# Edits to a nanobody against a PPOX class F420-dependent oxidoreductase

The target is a PPOX class F420-dependent oxidoreductase from Actinomycetota: MPSIDTDIATLSRSRYAVLRTYRRDGSPVDTPIWFVIEGRTALFRTKIGPKTRRLQARGDVQLTACDHRGTPQGAAVPGRARMLSGDEAQHGNTTLHRRYGWQWNIVPLLKIPGVTNVHRELPLREKLRRARHRGLWPDSAIVAVDL

The starting binder is a 126-residue nanobody (VHH): QVQLQESGGGLVQAGGSLTLSCAVSGLPFGLYPMGWFRQAPGKEREFVAAITRNGGSTYYTDSVKGRFTISRDNAKNTVFLQMNSLKPEDTAVYYCAASDESDYRTRRPADDYDYWGQGTQVTVSS

Folding the sequences together gives this model.
């Protein structure tokens, strides 16, 4: 039988996962995340909104590693999500920024035809400030999933 | 780089048809619910249609039900909007969008979509 360590190794080789969260009535909602594994914890950043409200209401989740096409790469791994704050959130943000920061902060500042903005509504000055300072954005949250 | 590129817009007579396409790259397309929005001059961007990541459910604003069909081809990383029985009121810039946070029930506010195309103009003349 595969162990949890084998499942974590599989997740570590992937950039993407489907995160299964649950509505109050128990029905599942599957959404994509871009994550990093740190020990036995998966970290991801997400915009504050429906996903974070579901996580605050109910912390049990499942992660399924996926390739760039969305094809599952392994079994769903159960976990418990927690919203990070303070120093923990800053650490998580730094870890994620190291891996994905150019996609989150630099690309939206470039006016390249066909390139989309992650945060289209932010003024350019604020985007530049966020790109330069790498702090946790106030409209974002860092989530840890303990596996 | 995430790119959403709309195409297929143009000028069409009332009663006519157009098919819009949106080619998506730079994200694992099969994980993302997709939507179409439109914005007429002087108006706010409004929801038109949405489709779940696997295509199992579709949703439409009332004014386009029965005339517009959203679909997707995950092998080609493309989402489509078939627009039939076009009216002058359908004149707008049409945007495709992808969401990693969408609750895809009956209303799809634009704030739930994280990636947007640059838009394609649809003009319906009488």
């Amino acid at each position: 039988m595969p162990s949890i360590d084998t499942d974590i190794a599989t997740l570590s080789r992937s950039r993407y996962a489907v995160l299964r969260t649950y509505r109050r009535d128990g029905s599942p909602v599957d959404t994509p995340i871009w994550f990093v594994i740190e020990g036995r914890t998966a970290l991801f950043r997400t915009k504050i909104g429906p996903k974070t409200r579901r996580l605050q209401a109910r912390g049990d989740v499942q992660l399924t590693a996926c390739d760039h096409r969305g094809t599952p790469q392994g079994a769903a791994v159960p976990g418990r999500a927690r919203m990070l704050s303070g120093d923990e959130a800053q650490h998580g943000n730094t870890t994620l920024h190291r891996r994905y920061g150019w996609q989150w902060n630099i690309v939206p500042l470039l006016k390249i035809p066909g390139v989309t903005n992650v945060h289209r509504e932010l003024p350019l000055r604020e985007k530049l400030r966020r790109a330069r300072h790498r702090g946790l954005w106030p409209d974002s949250a860092i989530v840890a999933v303990d596996l | 780089q995430v790119q959403l590129q709309e195409s297929g817009g143009g000028l069409v007579q009332a009663g006519g048809s157009l098919t819009l396409s949106c080619a998506v790259s730079g994200l694992p397309f099969g994980l993302y619910p997709m939507g179409w929005f439109r914005q007429a001059p002087g108006k706010e961007r409004e929801f038109v249609a949405a489709i779940t990541r696997n295509g199992g459910s579709t949703y439409y604003t009332d004014s386009v039900k029965g005339r517009f069909t959203i679909s997707r081809d995950n092998a080609k990383n493309t989402v489509f909007l078939q627009m039939n029985s076009l009216k002058p009121e359908d004149t707008a810039v049409y945007y495709c969008a992808a969401s990693d946070e969408s609750d895809y029930r009956t209303r799809r506010p634009a704030d739930d979509y994280d990636y947007w195309g640059q838009g394609t103009q649809v003009t319906v003349s009488s």

Numbering runs sequentially along each chain, not by an antibody scheme. The binder's CDR1 lies against target Y16, V18, P32 and W34, while its CDR3 meets a largely basic region around target R23, K47, P50 and K51. Framework residues reach the target loop that includes P113 and R120.

All structures and outcomes are computed predictions of the interface, not measurements. Each candidate is compared with the parent, the best design at that point.

## Y115->F

Binder Y115, in CDR3, grazes target T116 and N117. Predicted binding deteriorates after Y115->F. The candidate has no reliable pose, and the parent's light contacts do not explain why removing a hydroxyl matters here.

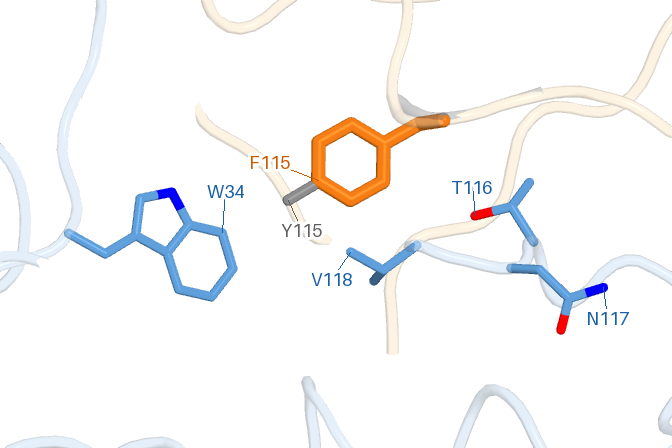
Y115->F overlaid on the parent's pose near target W34, T116, N117 and V118, with the old side chain gray, the new one orange and target residues blue. Dashes in these pictures mark polar contacts in a single prediction; the text counts only contacts that most of the models share.

## P28->R and D114->K

Binder P28, in CDR1, rests against target Y16 and H68, and binder D114, in CDR3, forms a salt bridge with target K47. If both edits are made, binding is likely to be far poorer. The binder cannot be placed with confidence. Lysine would face a like charge and arginine gives up proline's rigidity, but the two effects cannot be separated.

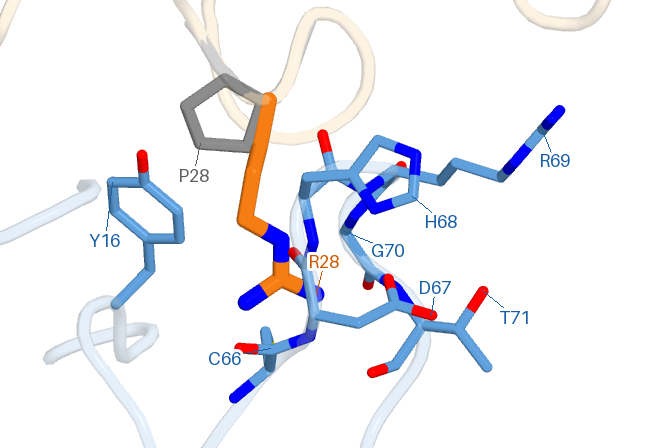
P28->R overlaid on the parent's pose beside target Y16 and the segment from C66 to T71.

## D111->W

Binder D111, in CDR3, hydrogen-bonds through its backbone to target K47 and lies near the like charge of target E121. With D111->W, the nanobody is predicted to be a weaker binder. Its pose is uncertain. Any benefit from removing the charge may be outweighed by the bulk of tryptophan.

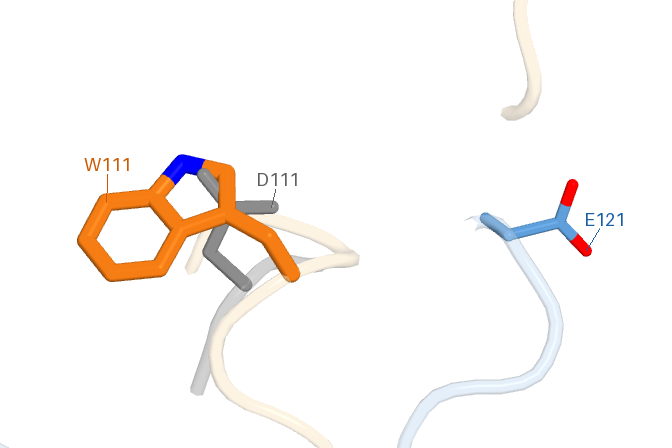
D111->W shown with target E121.

## L27->M and P28->M

In CDR1, binder L27 brushes target W34 and H68, while P28 sits against target Y16 and H68. Modelled binding falls far below the parent's with the two methionines. No dependable pose emerges. Flexible side chains may hold the loop less well, although neither edit is isolated.

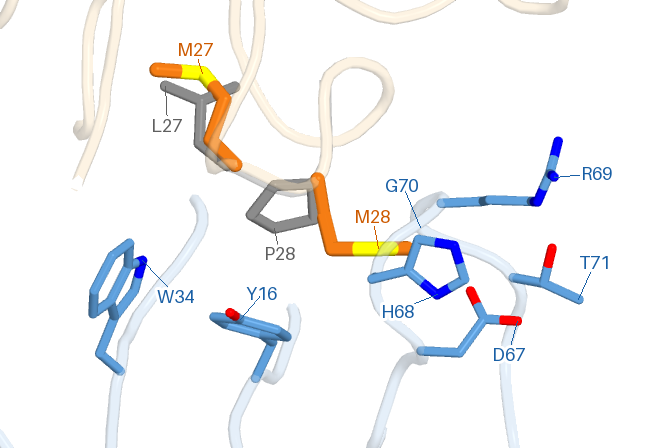
L27->M and P28->M overlaid on the parent's pose near target Y16, W34 and the segment from D67 to T71.

## F29->V

Binder F29, also in CDR1, makes only marginal contact with target H68. Predicted binding deteriorates sharply after F29->V, and the placement becomes unreliable. So light a contact does not account for the loss. A phenylalanine here often packs into the nanobody itself, so valine may leave the loop poorly supported.

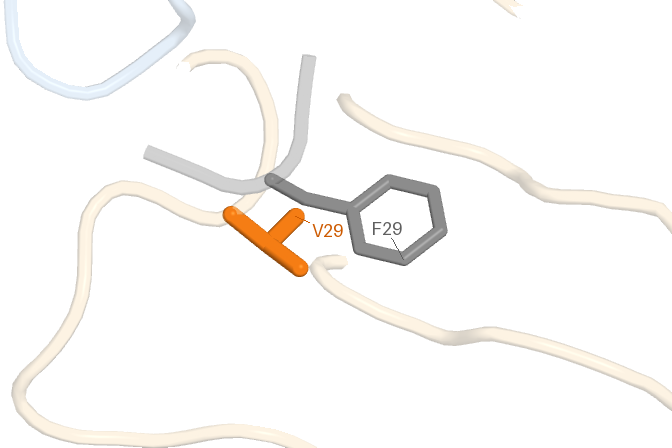
F29->V, with no target residue near enough to be drawn.

## D100->L

Binder D100, in CDR3, lies against target P32 and forms a backbone hydrogen bond with target K51. If D100->L is made, binding is likely to be much poorer. The model finds no convincing pose. Leucine is similar in size, which suggests that the carboxylate's polarity matters beside the target lysine.

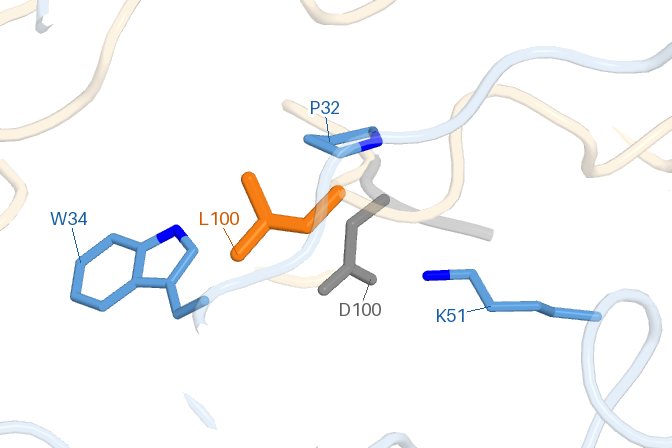
D100->L overlaid on the parent's pose among target P32, W34 and K51.

## P28->I

This edit changes only binder P28, the CDR1 residue against target Y16 and H68. With P28->I, the nanobody is predicted to be a far weaker binder, without a settled pose. Every candidate that replaces this proline fares badly, and this one isolates the position. The ring probably sets a loop shape that hydrophobicity alone cannot preserve.

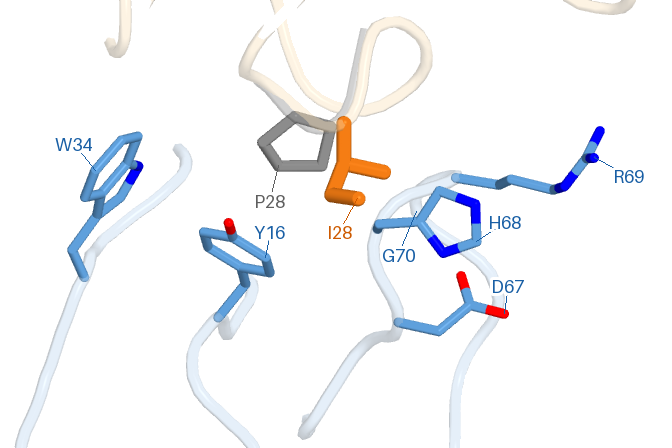
P28->I overlaid on the parent's pose near target Y16, W34 and the segment from D67 to G70.

## D112->L

Binder D112, in CDR3, only skims target K47 and P50. Modelled binding improves over the parent with D112->L, and the edit is carried forward.

L112 packs against target P50, whose nonpolar ring plausibly suits leucine better than a carboxylate. Elsewhere, binder D103 gains a salt bridge with target R54, while binder R53 loses its bridge with target D30.

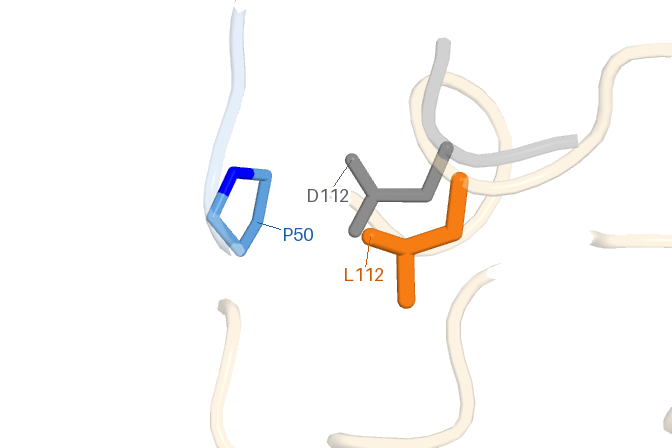
D112->L beside target P50.

## E101->W

In the new parent, binder E101 in CDR3 contacts target P50, hydrogen-bonds to the backbone of target K51 and forms a salt bridge with target R54. Predicted binding deteriorates greatly after E101->W. No trustworthy pose remains. Tryptophan cannot replace the charge pairing and may also be too large for the space.

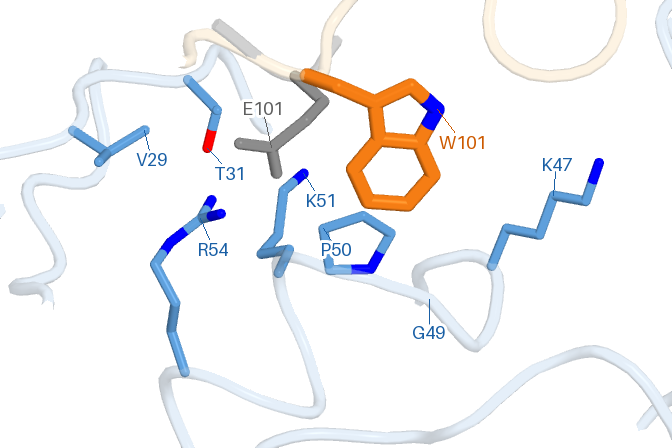
E101->W with target V29, T31, K47, G49, P50, K51 and R54.

## S102->T

Binder S102, in CDR3, hydrogen-bonds to the backbone of target D30. If S102->T is made, binding is likely to be poorer.

T102 loses that bond and only grazes target V29, D30 and T31. Binder R105 also loses a salt bridge with target D25. Threonine retains a hydroxyl, but its extra methyl may prevent the close approach that serine allows.

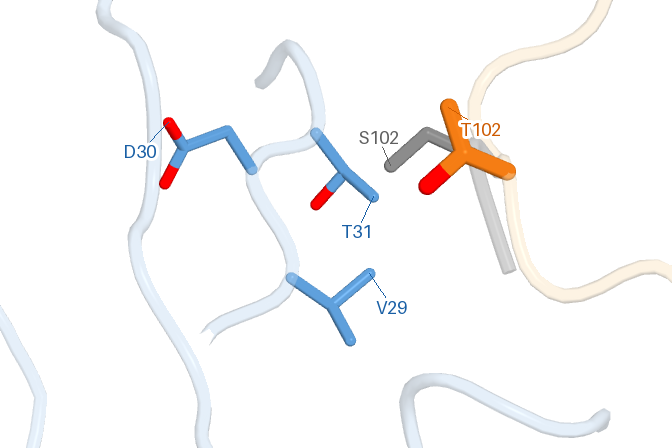
S102->T beside target V29, D30 and T31.

## G55->Y

Binder G55, in CDR2, has no persistent contact with the target. With G55->Y, the nanobody is predicted to be a much weaker binder, and its pose is unresolved. Contacts offer no explanation. The loop may need a backbone conformation that glycine adopts more readily.

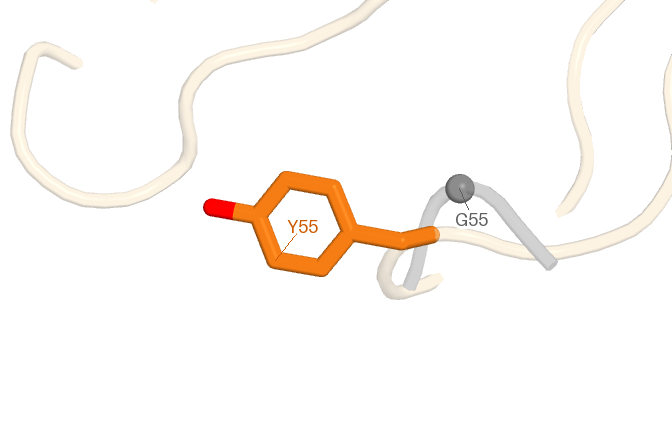
G55->Y, with no target residue within drawing range.

## L31->V

Binder L31, in CDR1, packs against target V18, P32, C66 and G70. Modelled binding improves over the parent with L31->V, so the parent now carries this edit and D112->L.

V31 keeps the same partners. Binder G30 gains a backbone-to-backbone hydrogen bond with target R69, binder Q3 gains contact with target G114, and binder R53 again pairs with target D30. The shorter side chain may let CDR1 settle closer while still covering the nonpolar patch.

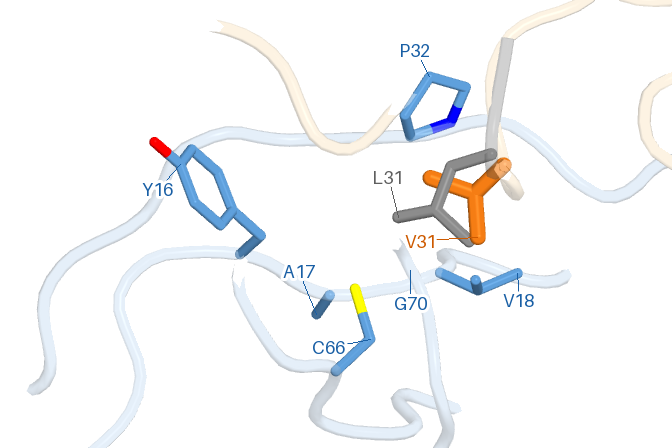
L31->V among target Y16, A17, V18, P32, C66 and G70.

## V31->L and D111->G

Binder V31 occupies the patch formed by target V18, P32, C66 and G70, and binder D111 bonds through its backbone to target K47. Predicted binding deteriorates after V31->L and D111->G together.

L31 touches the same residues, and G111 keeps the backbone bond, so these contacts do not explain the decline. The result agrees with the earlier preference for valine at binder position 31, but leaves the effect of glycine unknown.

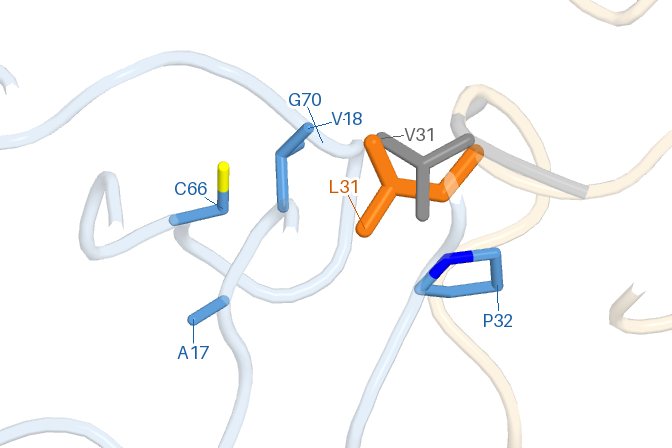
V31->L among target A17, V18, P32, C66 and G70.

## D111->G and Y115->F

In CDR3, binder D111 has its backbone bond to target K47, while Y115 lightly touches target W34 and T116. If D111->G and Y115->F are both made, binding is likely to be better. Both edits enter the parent.

G111 preserves the backbone bond, and F115 packs against target T116 and V118. Binder R45 gains a salt bridge with target E121, while the bridge between binder R53 and target D30 disappears again. Removing the aspartate may make room for the new charge pair, and phenylalanine may suit the nonpolar contact with V118.

Neither edit can take the credit alone. Y115->F by itself lowers predicted binding in the starting design, so its effect may depend on G111 or on the other retained edits.

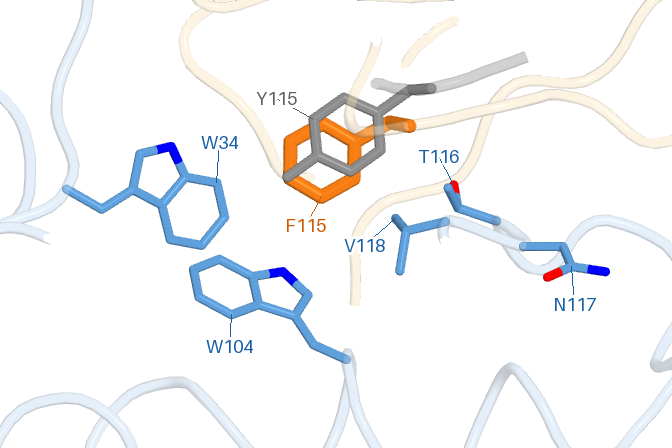
Y115->F near target W34, W104, T116, N117 and V118.

## V31->L and S102->Y

In this parent, binder V31 contacts target V18 and G70, and binder S102 hydrogen-bonds to the backbone of target D30. With V31->L and S102->Y, the nanobody is predicted to be a far weaker binder.

The pose shifts. L31 now meets target Y16, P32, C66 and G70, while Y102 finds no lasting partner. Binder R53 gains contact with target V18 and a salt bridge with target D30, and binder E101 reaches target T31. However, binder V2 leaves target W34, binder R45 loses target E121, and binder D100 loses a hydrogen bond to target T46. Both edits enlarge side chains where earlier candidates favor smaller ones, so either or both may displace the binder.

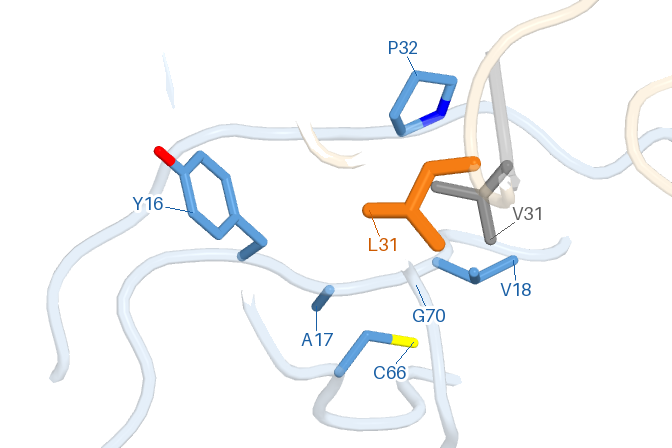
V31->L with target Y16, A17, V18, P32, C66 and G70.

## The resulting design

The best design carries L31->V, D111->G, D112->L and Y115->F. Its predicted binding is far better than that of the starting nanobody, and its interface is modelled with confidence.

Its sequence is: QVQLQESGGGLVQAGGSLTLSCAVSGLPFGVYPMGWFRQAPGKEREFVAAITRNGGSTYYTDSVKGRFTISRDNAKNTVFLQMNSLKPEDTAVYYCAASDESDYRTRRPAGLYDFWGQGTQVTVSS

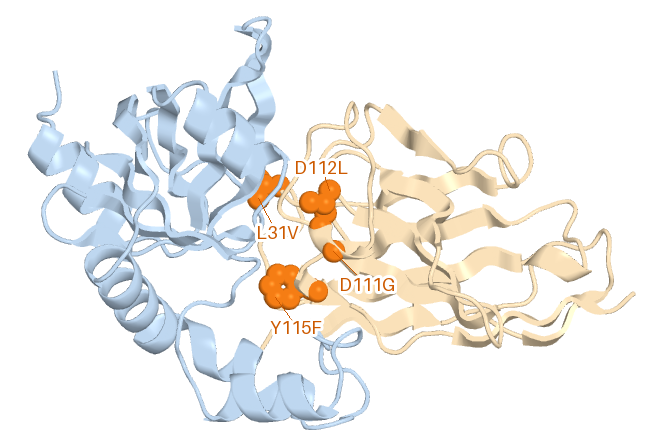
The final complex, with the target pale blue, the binder pale orange and side chains that differ from the start as orange spheres.

## What the target wants from a binder

The predictions favor an acidic stretch of CDR3 facing the target's basic residues. Binder D100 pairs with target K51, E101 with target R54, D103 with target R23 and R54, and D114 with target K47. Hydrophobic replacements at binder positions 100 and 101 are strongly disfavored. Next to them, a small serine at 102 best preserves the bond to the backbone of target D30.

Nonpolar side chains are favored where they meet nonpolar surface at the right size: leucine at binder 112 against target P50, and valine rather than leucine at binder 31 against target V18 and G70. Phenylalanine at binder 115, against target T116 and V118, is supported only alongside glycine at 111 and the other retained edits. Binder Y32 and framework V2 add contacts with target W34, though neither is varied here.

The predictions also favor keeping binder P28, F29 and G55, which probably shape the loops even where they have little or no target contact. They argue against added bulk at binder positions 102 and 111. An extra salt bridge is not a sufficient guide, since the one between binder R53 and target D30 appears in candidates predicted to bind both better and worse.